# Tuning a nanobody against a Treponema DUF4325 protein

A phenylalanine on a helix marks this site on the DUF4325 domain-containing protein from Treponema. On one side of it lies a strand, and on the other a second helix carrying leucines, asparagines and an arginine.

Target sequence: MEYQMDKYGTNITNEEVTSKLSNDIMKIINDTKDEIITLNFGNIKLLSTIAARSIFKPIADKYNLEKMFQRIEMLNVEKDLRVILNHALNSLVSET

Starting nanobody: EVQLVESGGGLVQAGGSLRLSCVASGITDDHVAQAWYRQPPGNERDWVATILFDITGYADSVKGRFTVSRDNAKNTLYLQMNSLEPEDTATYYCWDGKTKIWGQGTLVTVSS

In silico complex, binder last:
Amino acid sequence: MEYQMDKYGTNITNEEVTSKLSNDIMKIINDTKDEIITLNFGNIKLLSTIAARSIFKPIADKYNLEKMFQRIEMLNVEKDLRVILNHALNSLVSET
Amino acid sequence: EVQLVESGGGLVQAGGSLRLSCVASGITDDHVAQAWYRQPPGNERDWVATILFDITGYADSVKGRFTVSRDNAKNTLYLQMNSLEPEDTATYYCWDGKTKIWGQGTLVTVSS
């Protein structure tokens, strides 16, 4: 199943946007049994490290790291976004 | 069709190191998670480490001692295991998140 990360805009920098994204993704995880959720970053222009943490921390807390990684894939993550996601998620997983 | 082949297991003394390899046929996608699991003798399969792009996650029992990495040019997933303990004795399996397939496993035995 594919989820468009630009659903609430191409700049993901504030808590209102990240909270909506996080809740949408958690609902899909909860409503599906074992389906991989494809997070499409194709149109994302801006994603802050803090915003990336805000999206994924609630998911990791609810489903633990193993289950979160089993259920998601990330599509169209360009080089700059890879660096930001790596930074944010590695800092998150080291805290848990 | 994907196949996963683990290698690098063996007998090692406590405090030692091993590097495990998992070669995948036909898959080079790094936007889907790949992982290491282990099954200690007589126990269930436990999660060890996951990599997605450069994002890594570790079970608490191995954090700081094990490092997962990936070489996409070689379609190979690695697990560097340092400061090995007898409790790390297990058959280690790699797992591909896209196909949800498992490798056949490679045995690691850590002696005291």
């Amino acid at each position: 199943m594919e989820y468009q990360m630009d659903k609430y805009g191409t700049n993901i920098t504030n808590e209102e946007v990240t909270s909506k994204l996080s809740n949408d993704i958690m609902k899909i995880i909860n409503d599906t049994k074992d389906e991989i959720i494809t997070l499409n970053f194709g149109n994302i222009k801006l994603l802050s490290t803090i915003a990336a943490r805000s999206i994924f921390k609630p998911i990791a807390d609810k489903y633990n790291l193993e289950k979160m990684f089993q259920r998601i894939e990330m599509l169209n993550v360009e080089k700059d976004l890879r660096v930001i996601l790596n930074h944010a998620l590695n800092s998150l997983v080291s805290e848990t | 069709e994907v196949q996963l082949v683990e290698s690098g297991g063996g007998l090692v003394q406590a405090g030692g190191s091993l590097r495990l390899s998992c070669v995948a046929s036909g898959i080079t996608d790094d936007h889907v998670a790949q992982a290491w699991y282990r099954q200690p003798p007589g126990n269930e399969r436990d999660w060890v480490a996951t990599i997605l792009f450069d994002i890594t996650g570790y079970a608490d029992s191995v954090k700081g001692r094990f490092t997962v990495s990936r070489d996409n040019a070689k379609n190979t997933l690695y697990l560097q295991m340092n400061s090995l303990e007898p409790e790390d004795t297990a058959t280690y399996y790699c797992w591909d998140g896209k196909t949800k397939i498992w490798g056949q496993g490679t045995l690691v035995t850590v002696s005291s």

All the structures and binding effects described here are computed, and none is measured. Numbering runs sequentially along each chain, with no antibody scheme.

The phenylalanine is the target's F69, and the nanobody's A33, T50, L52 and I55 start out against it. Each trial compares one swap with the reference, the best design so far. Swapped residues are always the nanobody's, and the residues they touch are the target's.

## Trial 1: I55G

I55 in CDR2 rests against F69, N86 and L89. Cutting it back to glycine is predicted to diminish binding, and no reliable pose emerges. Losing a hydrophobic side chain between the helices, and loosening the loop, probably both hurt.

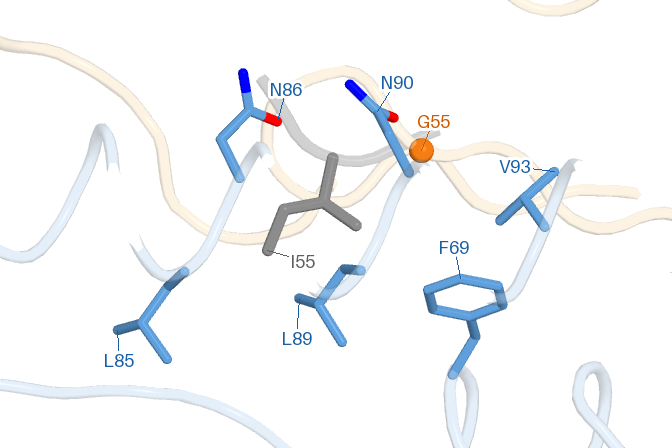
I55G near the target's F69, N86 and L89, with the old side chain gray, the new residue orange and target residues blue. In every panel, a dashed line is a polar contact in that particular model; the description keeps to bonds found in a majority of the models.

## Trial 2: T56D

T56 in CDR2 only grazes N90 and V93. Aspartate here is computed to be unfavorable, leaving the complex without a dependable model. Such faint contacts do not explain the result.

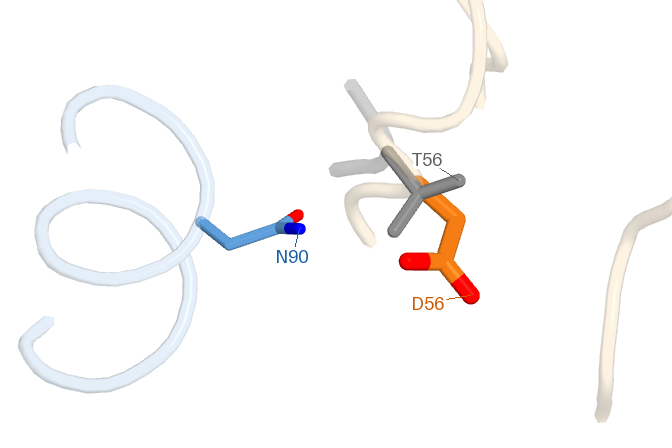
T56D beside the target's N90.

## Trial 3: T50Y

T50 in CDR2 lies against F69. With tyrosine, predicted binding diminishes and the nanobody cannot be placed with confidence. The ring may be too large for the space.

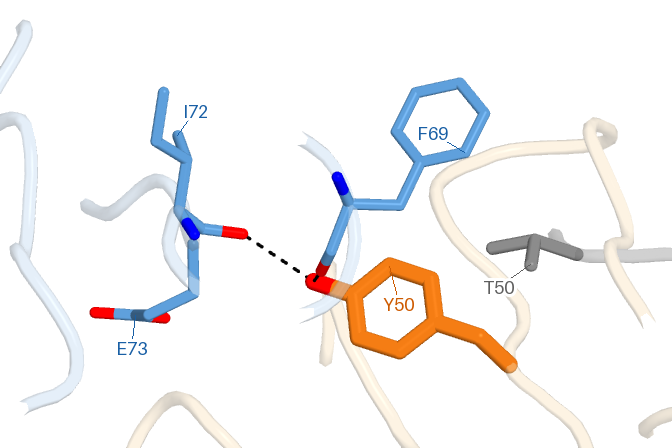
T50Y with the target's F69, I72 and E73.

## Trial 4: K100D

K100 in CDR3 touches I36 and hydrogen-bonds to the backbone of D34. Reversing its charge is computed to be unfavorable, and the pose becomes uncertain. Aspartate cannot donate that bond and would likely bring negative charge near an acidic stretch.

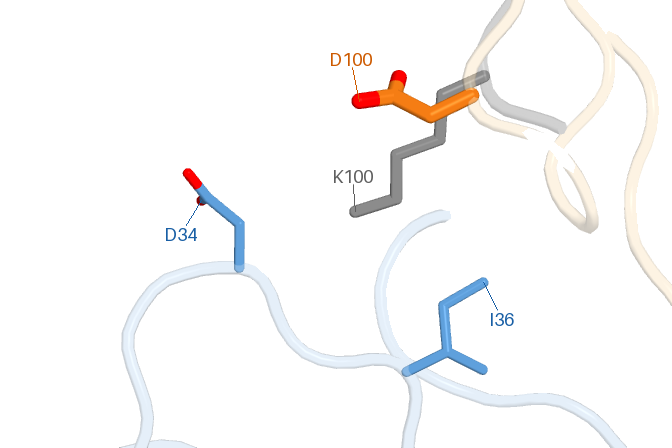
K100D with the target's D34 and I36.

## Trial 5: F53L

F53 in CDR2 sits among M74, V77 and R82. Leucine is predicted to boost binding, and this design becomes the reference.

L53 keeps M74 and R82, trades V77 for L85 and N86, and makes a backbone hydrogen bond to R82. The nanobody's D54 also gains a salt bridge with R82. The smaller side chain seems to let the loop settle against this helix.

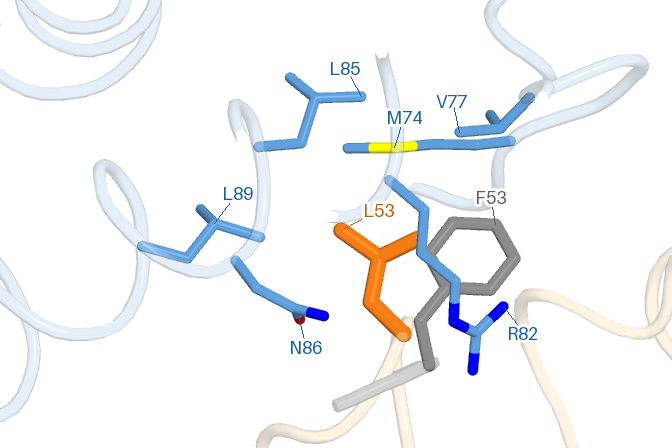
F53L among the target's M74, V77, R82, L85 and N86.

## Trial 6: G57V

G57 in CDR2 hardly reaches F69. Valine brings a large predicted boost in binding and joins F53L in the reference.

V57 leans on E66 and F69. It probably fills empty space beside the ring, and may also stiffen the backbone.

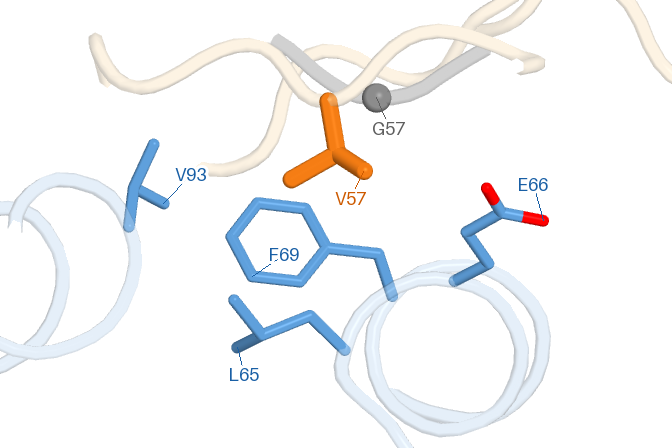
G57V facing the target's L65, E66 and F69.

## Trial 7: I55V

I55 now contacts F69, N86, L89, N90 and V93. Shortening it to valine is computed to be favorable, so the reference becomes F53L+G57V+I55V.

V55 retains all but V93. Meanwhile the nanobody's V57 reaches L65, and its L53 exchanges N86 for V77. Taken with the glycine result, this suggests the position needs hydrophobic bulk but seats better with a little less than isoleucine.

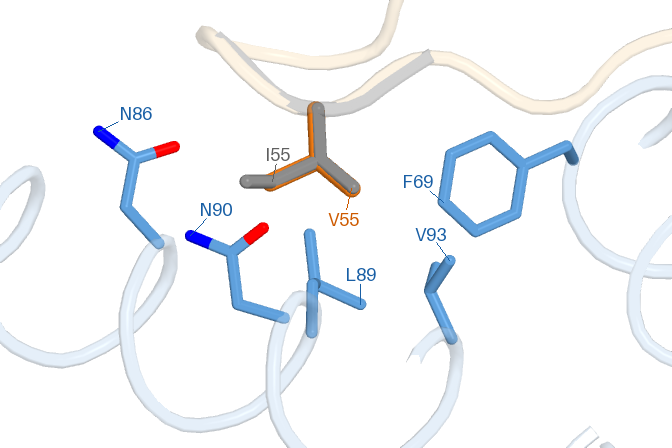
I55V with the target's F69, N86, L89, N90 and V93.

## Trial 8: H31D

In the reference, H31 in CDR1 just brushes R82. Aspartate is predicted to diminish binding.

D31 touches M74 and bonds with it backbone to backbone. However, the nanobody's A33 loses its hold on E73, its V32 leaves M74, and its D29 comes near the like-charged E73. That rearrangement along the strand may cost more than the new bond returns.

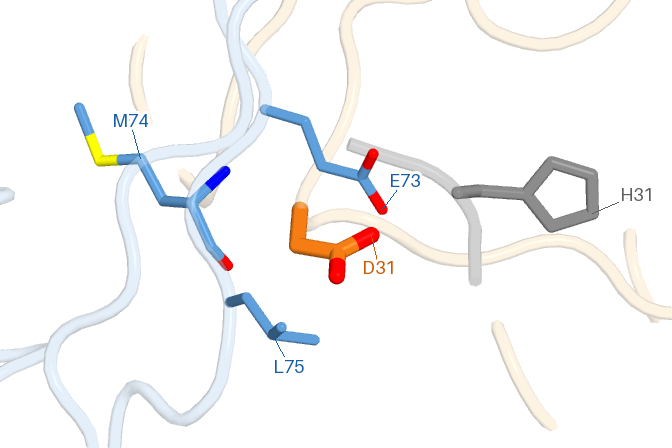
H31D near the target's E73, M74 and L75, with the old binder laid onto the new pose.

## Trial 9: G97K

G97 in CDR3 makes only glancing contact with I36 and E73. Lysine leaves predicted binding about the same, and the reference stays.

K97 lies against both and hydrogen-bonds to the backbone of F69 and I72, but the nanobody's V32 and A33 lose E73. The gains and losses appear to cancel.

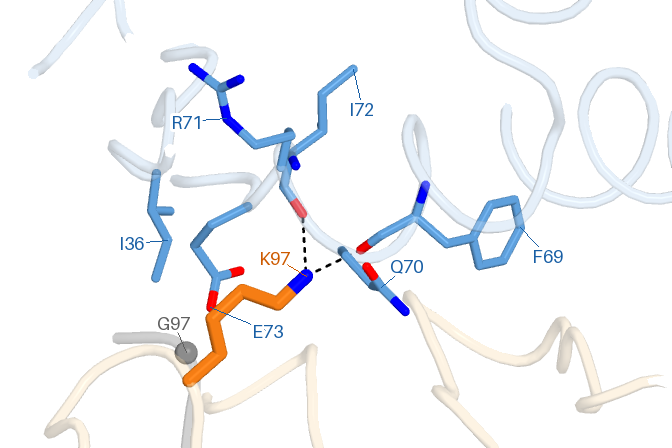
G97K with the target's I36, F69, I72 and E73.

## Trial 10: D54Y

D54 in CDR2 forms the salt bridge with R82 and sits against N86, bonding to it through side chain and backbone. Tyrosine is computed to be strongly unfavorable.

Y54 scarcely touches either partner. The pose shifts, and the nanobody's V32 and A33 let go of M74 and E73, respectively. Its D30 now pairs with R82, apparently a poor substitute for the lost polar anchor.

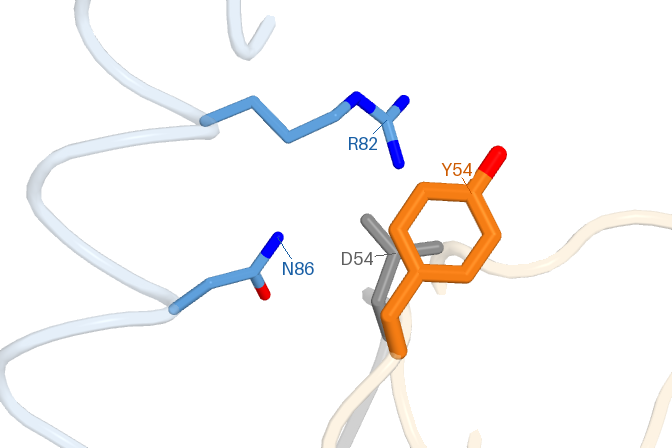
D54Y with the target's R82 and N86.

## Trial 11: A33R

A33 in CDR1 rests on E73 and bonds to it through the backbone. The swap to arginine is predicted to diminish binding.

R33 still touches E73 and hydrogen-bonds to the backbone of F69, Q70 and I72, but the original bond disappears. The nanobody's V32, L53 and W95 also lose E73, V77 and I36, respectively. Accommodating the long side chain probably disturbs the surrounding fit.

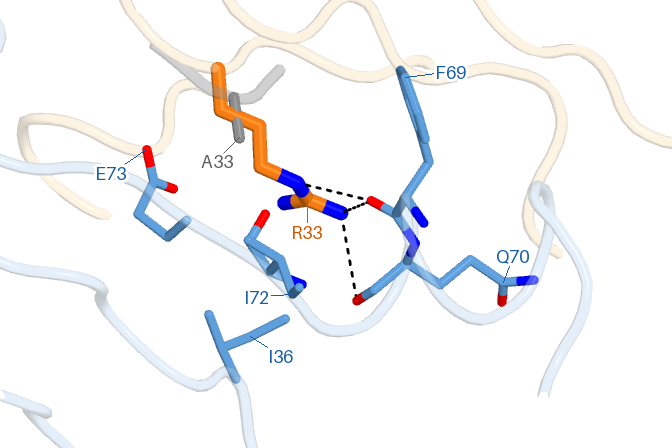
A33R with the target's F69, Q70, I72 and E73.

## Trial 12: V57L

V57 covers L65, E66 and F69. Leucine is computed to be unfavorable.

L57 keeps these partners and adds V93, so the contacts alone do not account for the drop. Valine's compact shape, branched close to the backbone, may suit the spot better than either glycine or leucine.

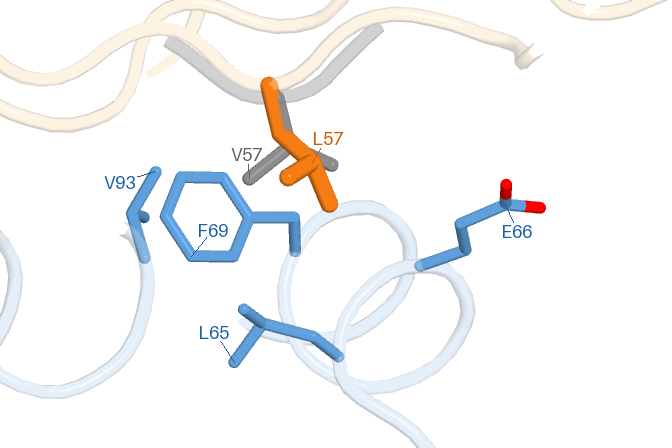
V57L with the target's L65, E66, F69 and V93.

## Trial 13: D54E

D54 engages R82 and N86 as before. Lengthening it to glutamate makes little difference to predicted binding, and aspartate stays.

E54 preserves the salt bridge and hydrogen bonds, while the nanobody's L53 trades V77 for N86. The carboxylate seems to matter more than its exact reach.

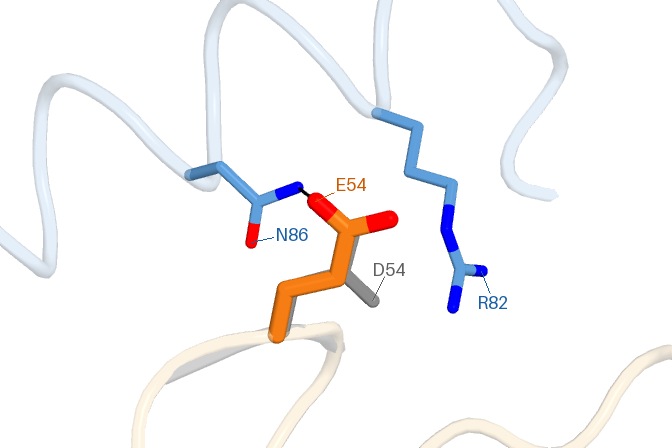
D54E with the target's R82 and N86.

## Trial 14: D54W

Here tryptophan replaces D54, the partner of R82 and N86. Predicted binding diminishes sharply.

W54 lies against R82, but the salt bridge and the bonds to N86 are gone. The pose moves, again costing the nanobody's V32 and A33 their contacts with M74 and E73. As with tyrosine, a bulky ring appears unable to stand in for an acid.

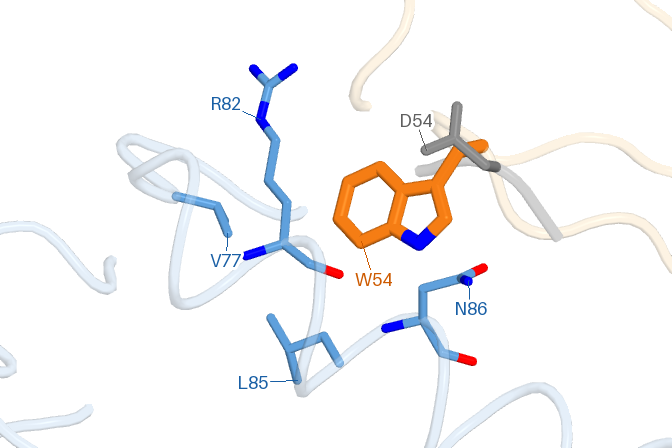
D54W with the target's V77, R82, L85 and N86.

## Trial 15: L52T

L52 in CDR2 nestles among F69, M74 and L89. Threonine is computed to be highly unfavorable.

T52 reaches only F69, and the pose shifts, with the same losses along the strand. A shorter, more polar side chain probably leaves this hydrophobic patch underfilled.

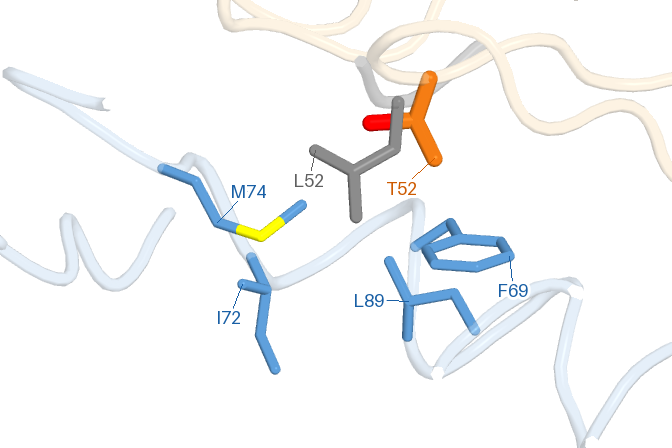
L52T with the target's F69, I72, M74 and L89.

## Trial 16: L52I

L52, against F69, M74 and L89, is now swapped for its isomer. Isoleucine is computed to be roughly neutral and is not carried forward.

I52 holds the same partners and adds I72, while the nanobody's L53 loses V77. Size and hydrophobicity seem to count for more here than branching.

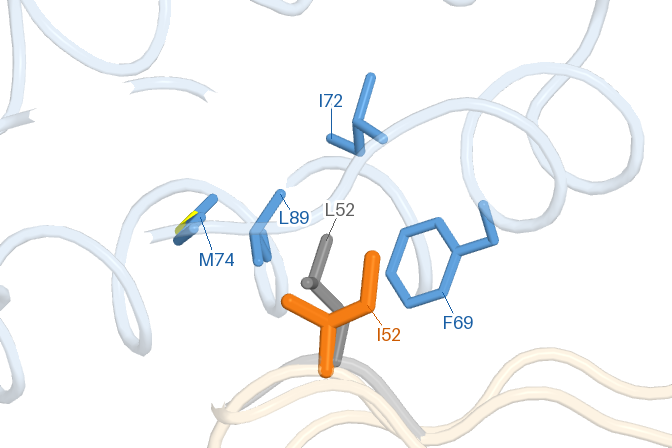
L52I with the target's F69, I72, M74 and L89.

## Trial 17: V32I

V32 in CDR1 lies along E73 and M74. Predicted binding is essentially unchanged with isoleucine, so valine remains.

I32 touches the same residues, and the nanobody's L53 slips off V77. The extra carbon seems to find nothing useful to do.

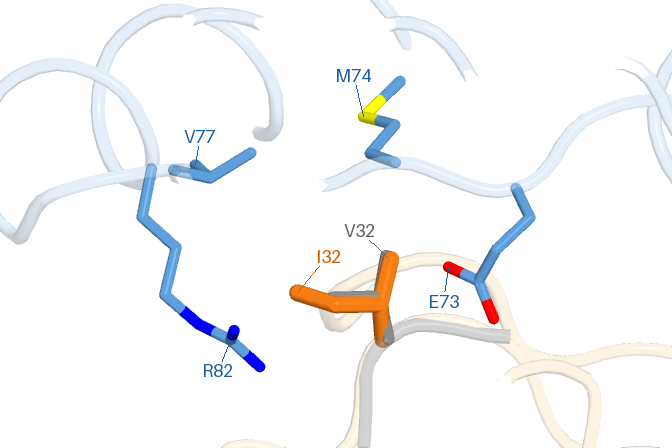
V32I with the target's E73, M74, V77 and R82.

## Trial 18: T56D

In the remodelled CDR2, T56 only skims F69. Aspartate is predicted to diminish binding in this setting too.

This time there is a pose, in which D56 grazes V93 and the nanobody's V57 loses E66. Since position 56 makes so little contact in either background, the effect may be indirect, through the shape of the loop.

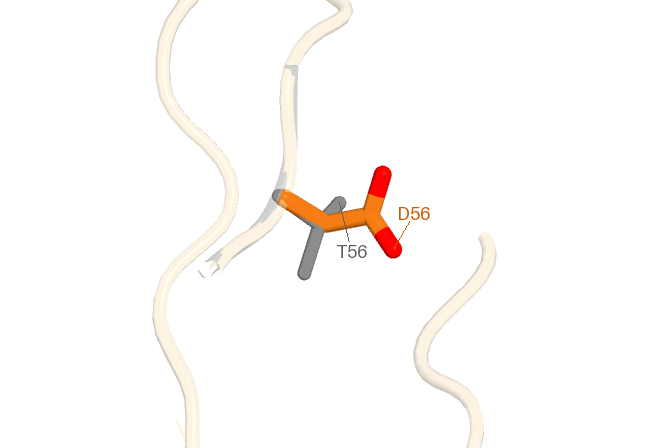
T56D, with no target residue close enough to be drawn.

## The best design

F53L+G57V+I55V is the best design of the run, with much stronger predicted binding than the start and a confidently modelled interface. All three swaps lie in CDR2.

Final nanobody: EVQLVESGGGLVQAGGSLRLSCVASGITDDHVAQAWYRQPPGNERDWVATILLDVTVYADSVKGRFTVSRDNAKNTLYLQMNSLEPEDTATYYCWDGKTKIWGQGTLVTVSS

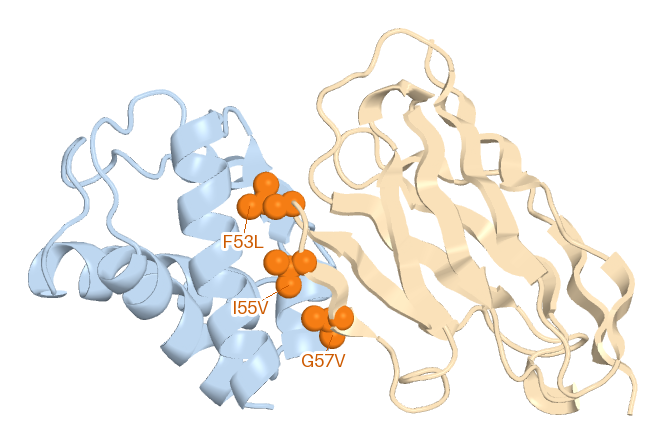
The final complex, with the target pale blue, the binder pale orange and side chains that differ from the start as orange spheres.

## What this target wants

The predictions favor a CDR2 that fits closely around the target's F69, M74 and L89 using modest aliphatic side chains. On the nanobody, that means leucine or isoleucine at 52, leucine at 53, and valine at 55 and 57, where the gain over glycine is the largest of the run. Position 54 needs an acid, aspartate or glutamate, to engage the target's R82 and N86.

Around this core, the models favor keeping the nanobody's V32 (or isoleucine) and small A33 along the target's strand, T50 against F69, and K100 beside I36.

They argue against aromatic rings at nanobody positions 50, 53 and 54, shrinking 52 to threonine or 55 to glycine, arginine at 33, leucine at 57, and aspartate at 31, 56 or 100. Extra contacts are no guarantee of better predicted binding, especially when they displace those already in place.